The target is the glycine cleavage system H protein from Alphaproteobacteria, a small carrier that shuttles a reaction intermediate between enzymes.

Target sequence: MSIVRFNDNHQWVRLDGSEAVVGITDYAQTQLGEIVHVDLPQVGKRVEQAREVAAIESVKVANELLAPLSGEVTGVNTALNDDPAKINGDPMGKGWLFKLRLADAKEFDALLDEEAYKRFVNALGTTNL

The site combines strands, loops and a stretch of helix, and the binder is an antibody Fv.

Starting design: VH: EVQLQESGPGLVKPSETLSLTCTVSGDSVTRDSVNWIRQPPGRALEWMGYIYYNGNTNYSLSLRSRITISRDTSKNQYSLRLSSVTAADTAMYYCALRPIFSLKKIYWGQGTTVTVSS VL: DIVLTQSPSSLSASVGDRVTITCRASESLKILGNNYLHWFQQKPGKAPKLLIYLASKLQSGVPSRFSGSGSGTDFTLTISSLQPEDFATYYCQQDWEYKMTFGQGTKLEIK

Modelled complex:
């Protein structure tokens, strides 16, 4: 059974054993607008939590994506090279970005569960409106 | 390292077209925009427009009717054309290369002064 | 289009002073916890130099006396102890839709 958790950078992480699948949330893709390109990491790259691992370009802005957890990149979604808009259409499914073999399971345990993430996003809405 | 150099006439007569070239040399950047920014004497920096790496252009609202930014047949050279100039177009003109994914790396030319005078 | 308004337009200060410059955007520049607002320093006759990117991140090679703060529409550049080389004009700049638009500038002069 996989478990999904979130961080305050609007990334979701689905953990199945030691393999984590990472993407951006529906809130994130809505805020970014149409995604036009992603720069995905190379398989085999070792990353530390909060260090640069990927980048995303939308019609509005481009920015670096930080690793949500420490680990080694074990897979990337190459379908996004031809169709990055899958992130907009199905951010938690076909829009996944990359996979990590986790180095430290405690980092995952510190992430937000779905209820906590929903509260976090709701608080942002009252500030921006 | 990327280097940019602006070139063109330093003096342009009113009602004519200002035309400048930005030559880019050094290491290549694959995803960038090339921007034109001007600064009238003693005044603020004014963004004029860009050409994006896919060839699309975007221009400031105030200049949109008079400006064209283009890329030459070689990716290493960019042009600015500003038609129907007046004394208000007298300024230092810069080109700047902005990598899309590297927000902390922006490359500026040294600037070239253009005076609009009869 | 987004308008950036800096305050003050000019100020005089002495070496060693703490200086604060503000920038207000007409719309929020915050997406996903990042604020797309940058600070530049410009000396006469020279191209602008990046100091702070994404509101608060210090550019490599920039002294730590420079710092940025703020979020959404309100941003601040602080120089904690002015040095002689800091007398210049300062600009905030946003890059929404990859446009490089600037505030009107703040001229910092020696008192």
């Amino acid at each position: 059974m996989s478990i999904v958790r979130f961080n305050d950078n609007h990334q979701w992480v689905r953990l199945d054993g030691s393999e984590a699948v990472v993407g951006i949330t529906d809130y994130a893709q809505t805020q970014l607008g149409e995604i036009v390109h992603v720069d995905l990491p190379q398989v085999g790259k070792r990353v530390e939590q909060a260090r640069e691992v990927a980048a995303i370009e939308s019609v509005k802005v481009a920015n670096e994506l930080l690793a949500p957890l420490s680990g080694e990149v074990t897979g990337v979604n190459t379908a996004l090279n031809d169709d990055p808009a899958k992130i907009n259409g199905d951010p938690m499914g076909k829009g996944w970005l990359f996979k990590l073999r986790l180095a430290d399971a405690k980092e995952f345990d510190a992430l937000l569960d779905e209820e906590a993430y929903k509260r976090f996003v709701n608080a942002l809405g009252t500030t921006n409106l | 390292e990327v280097q940019l150099q602006e070139s063109g006439p330093g003096l342009v007569k009113p009602s004519e077209t200002l035309s400048l070239t930005c030559t880019v040399s050094g290491d290549s950047v694959t995803r960038d925009s090339v921007n034109w920014i001007r600064q009238p004497p003693g005044r603020a920096l004014e963004w004029m427009g860009y050409i994006y790496y896919n060839g699309n252009t975007n221009y400031s609202l105030s200049l949109r009717s008079r400006i064209t930014i283009s890329r030459d047949t070689s990716k290493n050279q960019y042009s600015l054309r500003l038609s129907s100039v007046t004394a208000a177009d007298t300024a230092m003109y810069y080109c700047a290369l902005r990598p899309i994914f590297s927000l902390k790396k922006i490359y500026w030319g040294q600037g070239t002064t253009v005076t609009v005078s009869s | 289009d987004i308008v950036l308004t800096q305050s003050p337009s000019s100020l005089s200060a002495s070496v060693g002073d703490r200086v604060t410059i503000t920038c207000r955007a007409s719309e929020s520049l915050k997406i996903l916890g990042n604020n797309y607002l940058h600070w530049f320093q410009q000396k006469p006759g020279k191209a602008p130099k990046l100091l702070i990117y994404l509101a608060s991140k210090l550019q490599s090679g920039v002294p730590s006396r420079f710092s940025g703060s703020g979020s959404g529409t309100d941003f601040t550049l602080t120089i904690s102890s002015l040095q002689p080389e800091d007398f210049a004009t300062y600009y905030c700049q946003q890059d929404w839709e990859y446009k490089m638009t600037f505030g009107q500038g703040t001229k910092l002069e020696i008192k």

Every structure and binding effect described here is computed, and none is measured. Residues are numbered sequentially along each chain, not by an antibody scheme. Each variant is made from the best design so far, called the parent, and is compared with it.

Q: In which direction do heavy Y52→S and heavy I100→L push predicted binding?

A: Downward, so the parent stays. In the parent, heavy Y52 in CDR-H2 hydrogen-bonds to target E57, and heavy I100 in CDR-H3 rests against the same glutamate. The short serine loses that bond, while leucine only grazes the target. Heavy Y53 also lets go of target E57. Loosening the hold on this carboxylate is the likely cost, though the two substitutions cannot be judged separately.

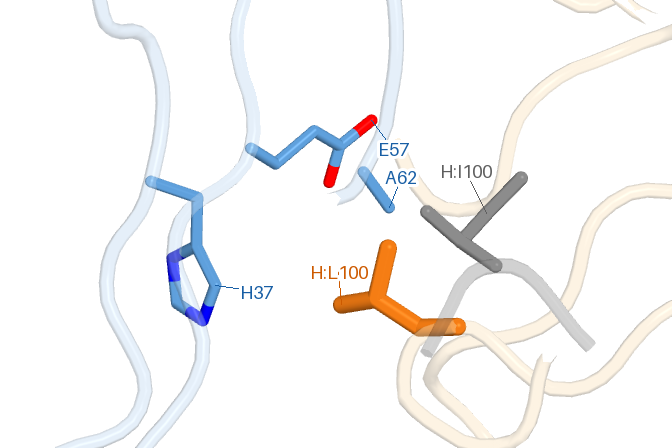
Heavy I100→L near target H37, E57 and A62, with the old side chain gray, the new one orange and target residues blue. Dashes in these pictures mark polar contacts in a single prediction; a bond that most other predictions lack is treated as absent in the text.

Q: Which direction does modelled binding move with heavy P99→A and light W96→V?

A: Upward, and both substitutions enter the parent. Heavy position 99 has no lasting target contact with either side chain. In CDR-L3, light W96 lies against target V61, whereas the smaller valine just brushes target K60. Elsewhere, heavy R31 gains a salt bridge to target D39, and heavy F101 trades target H37 and D39 for N63. The benefit may therefore be indirect, arising from how the loops settle.

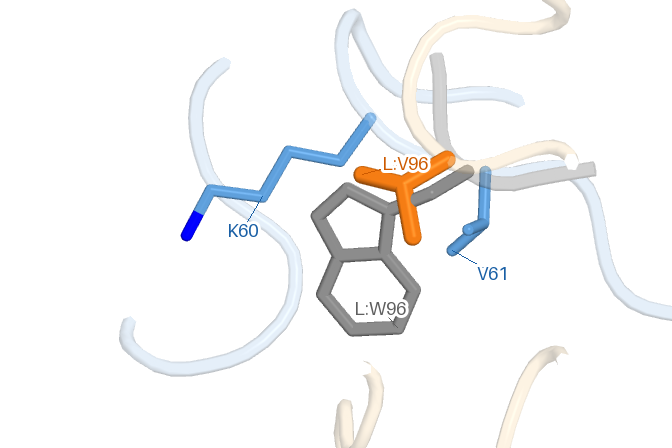
Light W96→V beside target K60 and V61.

Q: Does predicted binding survive light I31→Y and light E97→S intact?

A: No, it weakens sharply, and both are dropped. Light I31 in CDR-L1 fits against target L32, K60 and V61, while light E97 forms a backbone-to-backbone hydrogen bond with target K60. The variant cannot be placed reliably, so its contacts are unknown. Serine could in principle keep a backbone bond, which makes crowding by tyrosine a plausible but unproven explanation.

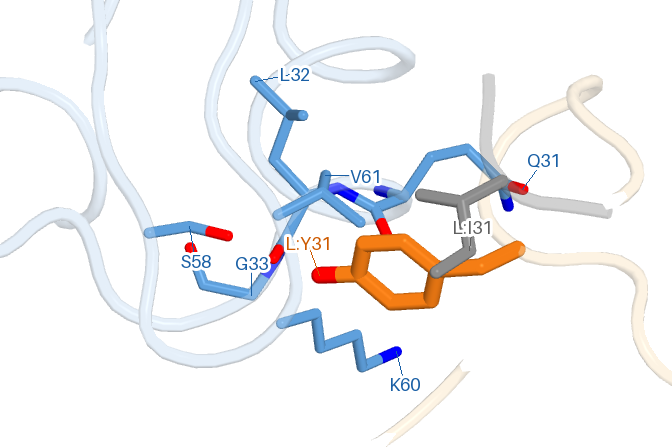
Light I31→Y, overlaid on the parent's pose, near target Q31, L32, K60 and V61.

Q: Are heavy Y52→S and light L32→Y expected to impair binding?

A: Yes, severely, and the parent stands. Light L32 normally nestles among target H10, Y27, A28, Q31 and L32, a largely helical patch that offers nonpolar surface to a leucine. The variant puts a larger ring there and also removes the heavy Y52 side chain that bonds to target E57. No dependable bound arrangement emerges, so contacts cannot show which matters more.

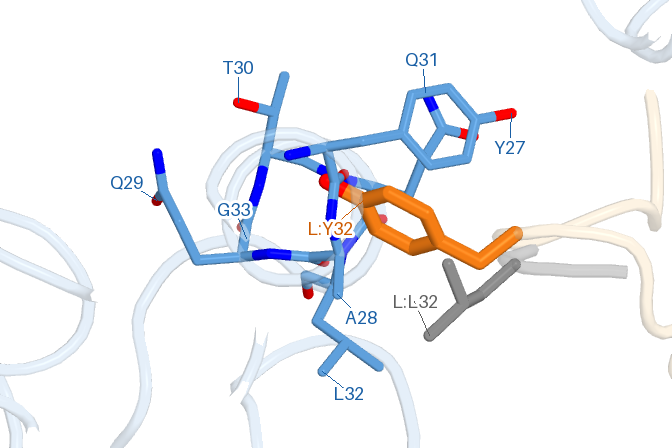
Light L32→Y, overlaid on the parent's pose, beside target Y27, A28, Q31 and L32.

Q: Do light Y36→H and light D95→N make the modelled binder stick better?

A: No, predicted binding worsens, and neither is kept. Light Y36 touches target V61 and hydrogen-bonds to target N63. The shorter histidine keeps the packing but loses the bond. Light position 95 stays marginal, although making it neutral may reduce attraction to target K60. The salt bridge from heavy R31 to target D39 also disappears, so several losses could contribute.

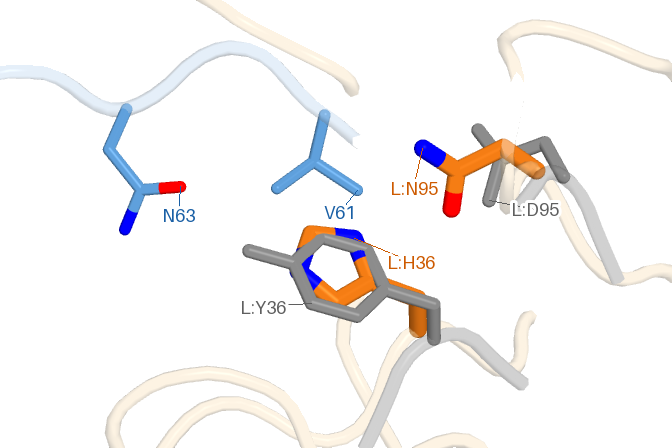
Light Y36→H and light D95→N with target V61 and N63.

Q: In which direction do heavy I100→A and light V96→Y push computed binding?

A: Downward, leaving the parent unchanged. Heavy I100 covers target E57 and A62, but alanine hardly reaches the glutamate. Heavy Y53 loses target E57 too, and heavy R31 moves its salt bridge from target D39 to E57. The new light Y96 does lean on target K60, and light N34 and Y36 gain hydrogen bonds, apparently without making up for the losses.

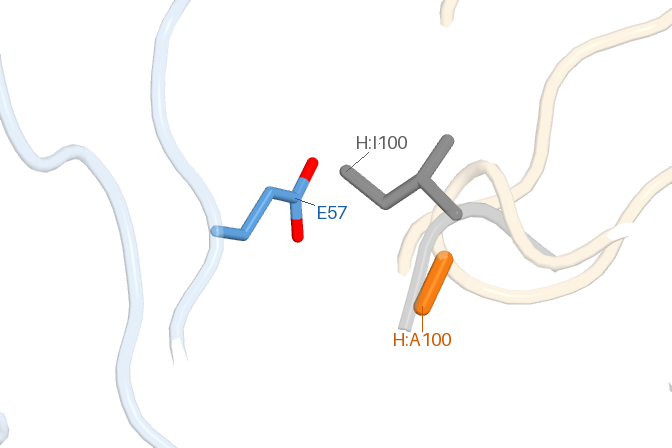
Heavy I100→A beside target E57, with the parent overlaid on the variant's pose.

Q: Which direction does predicted binding move with heavy I100→V and light N34→T?

A: Downward, so both are set aside. Valine is just one carbon smaller than isoleucine, yet it gives up target E57 and only skims target A62. Light position 34 makes glancing contact with target N63 either way. Leucine, alanine and valine at heavy position 100 all pack less well, suggesting that isoleucine's shape matters, although each comes with a second substitution.

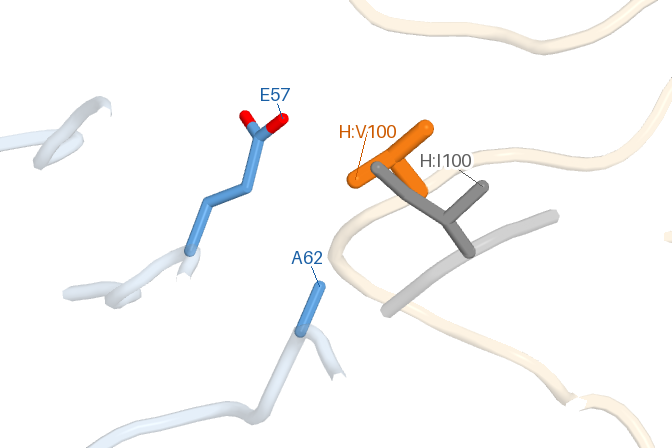
Heavy I100→V next to target E57 and A62.

Q: Does modelled binding survive heavy D32→S and light G33→V intact?

A: Yes, and it improves, making this the new parent. Heavy position 32 has no stable target contact before or after. Light V33 reaches lightly toward target D8, N9 and H10, which glycine does not, and neighbouring light N34 gains a hydrogen bond to target N63. That bond may help, as may shedding a negative charge against a site with several acidic residues.

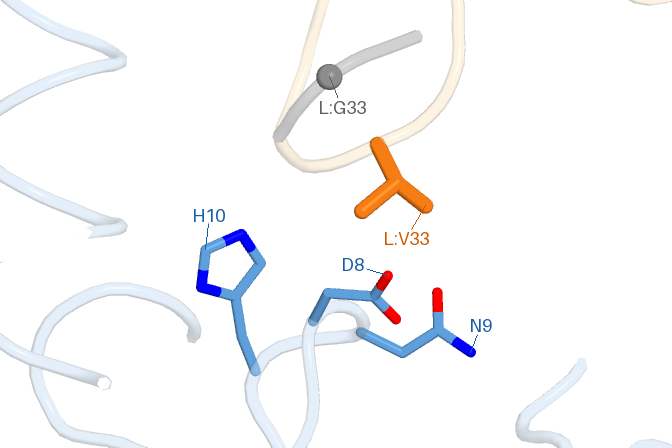
Light G33→V near target D8, N9 and H10.

Q: Are light Y36→A and light Y98→S predicted to impair binding?

A: Yes, greatly, and the parent is retained. Light Y98 lies along target K60, V61 and A62 and hydrogen-bonds to the backbone of target S58, V61 and A62. Serine leaves only a faint touch on target K60, while alanine removes the packing of light Y36 on target V61. Stripping both rings from this target loop probably explains the size of the loss.

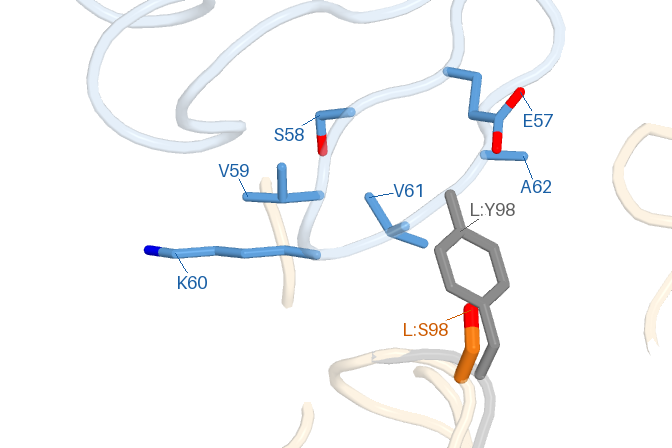
Light Y98→S beside target E57 through A62.

Q: Would heavy F101→Y and light Y98→T make the binder stick better?

A: No, predicted binding is far worse, and neither carries forward. Heavy F101 spans target A55, I56, E57 and A62, but tyrosine, with its added hydroxyl, retains only the first. Light T98 loses the backbone bonds and merely brushes target V59 and K60. Again, a small hydroxyl side chain seems unable to replace the reach of light Y98, though the heavy substitution may share the blame.

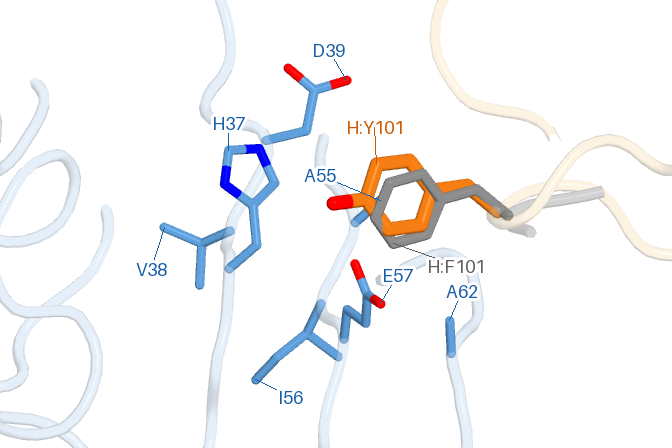
Heavy F101→Y among target H37, D39, A55, I56, E57 and A62.

Q: In which direction do heavy N58→D and heavy F101→V push predicted binding?

A: Upward, and both join the parent. Heavy V101 keeps target A55 and exchanges the other phenylalanine contacts for target N63 and E64. Heavy R31 adds a salt bridge to target E57. A compact nonpolar side chain may sit more comfortably on these strands. Heavy position 58 makes no persistent contact in either form, but an indirect contribution remains possible.

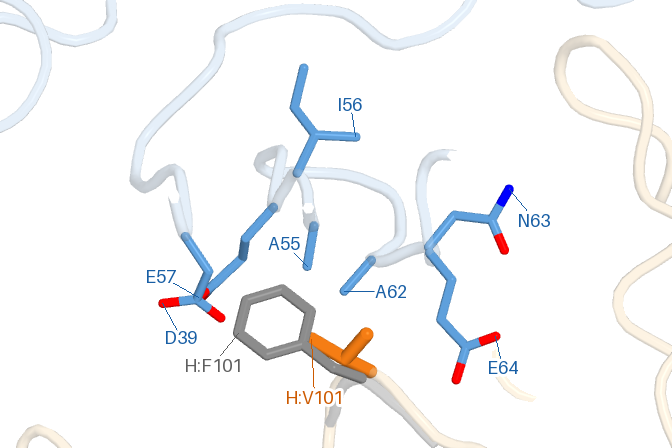
Heavy F101→V among target A55, I56, E57, A62, N63 and E64.

Q: Which direction does computed binding move with heavy Y53→R and light L32→Y?

A: Downward, so the parent holds. Arginine replaces a hydrogen bond to target E57 with a salt bridge. Light Y32 bonds to the backbone of target N9 and reaches target N63 and L65, but leaves target Y27 and Q31. These respectable contacts do not readily explain the decline. One possibility is that leucine's fit against the helix is worth more than the additions.

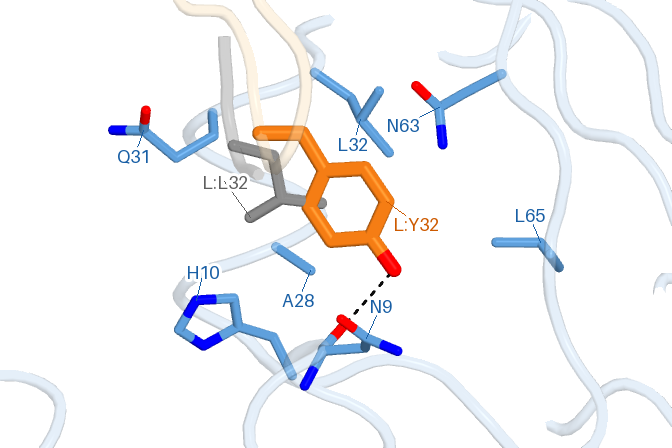
Light L32→Y among target N9, H10, A28, Q31, L32, N63 and L65.

Q: Does predicted binding survive heavy R31→K and heavy A99→P intact?

A: Yes, it stays about level, and the parent is kept. Heavy R31 in CDR-H1 hydrogen-bonds to target H37 and pairs with target D39 and E57, whereas lysine only grazes the histidine. The restored proline still has no steady contact. Heavy Y53 releases target E57, but heavy R98 and the backbone of heavy V101 engage it instead, which may compensate.

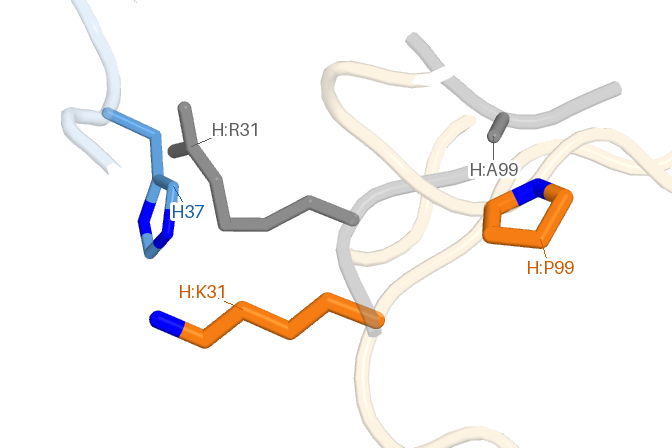
Heavy R31→K and heavy A99→P with target H37, the parent overlaid on the variant's pose.

Q: Are heavy R31→N and light Y98→N expected to impair binding?

A: Yes, by a wide margin, and both are discarded. Neutral heavy N31 loses the salt bridges and scarcely meets target H37. Light N98 offers a backbone hydrogen bond to target V59 in place of tyrosine's bonds and packing. Heavy R98 again takes over target E57 from heavy Y53. Since similar heavy-chain shifts are tolerated in the previous variant, losing light Y98 is the likelier cause.

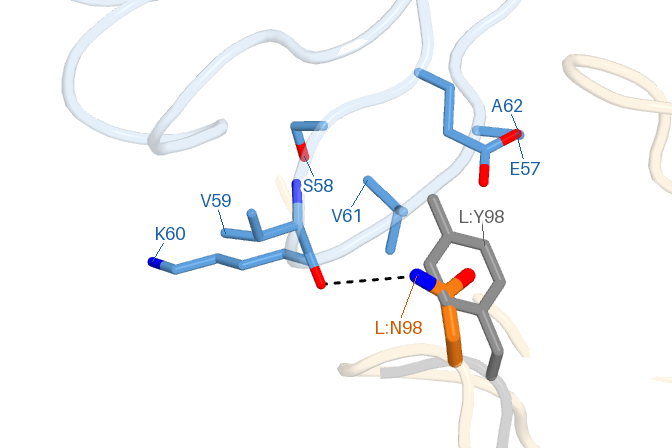
Light Y98→N beside target E57 through A62.

The best design overall carries heavy D32→S, N58→D, P99→A and F101→V, with light G33→V and W96→V. It is predicted to bind far better than the starting design, and its interface is modelled with confidence.

Final design: VH: EVQLQESGPGLVKPSETLSLTCTVSGDSVTRSSVNWIRQPPGRALEWMGYIYYNGNTDYSLSLRSRITISRDTSKNQYSLRLSSVTAADTAMYYCALRAIVSLKKIYWGQGTTVTVSS VL: DIVLTQSPSSLSASVGDRVTITCRASESLKILVNNYLHWFQQKPGKAPKLLIYLASKLQSGVPSRFSGSGSGTDFTLTISSLQPEDFATYYCQQDVEYKMTFGQGTKLEIK

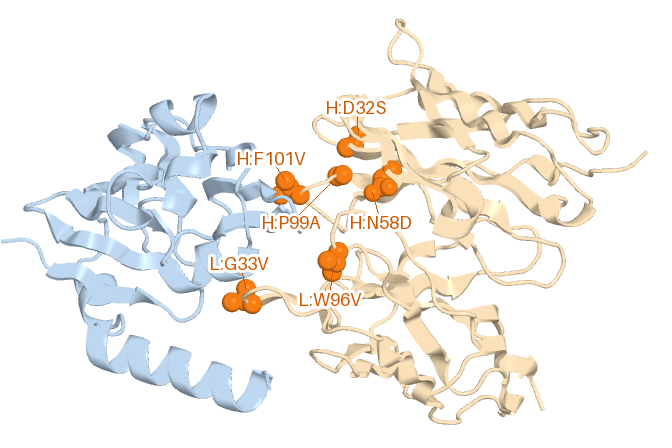
The final complex, with the target pale blue, the binder pale orange and side chains that differ from the start as orange spheres.

Against this target, the predictions favor tyrosine at light position 98, combining ring packing with hydrogen bonds to the backbone around target S58 to A62. Light Y36 and I31 flank target V61, the backbone of light E97 holds target K60, and light N34 bonds to target N63. The helical patch appears to prefer leucine at light position 32. On the heavy chain, the favored arrangement surrounds target E57 with the hydrogen-bonding Y52 and Y53, the nonpolar I100 and a positive charge, supplied here by R31. Compact valines suit heavy position 101 and light positions 33 and 96.

The predictions argue against shrinking the contact tyrosines, replacing heavy I100, or putting tyrosine at light positions 31 and 32. Because all substitutions come in pairs, each single-position preference remains an inference.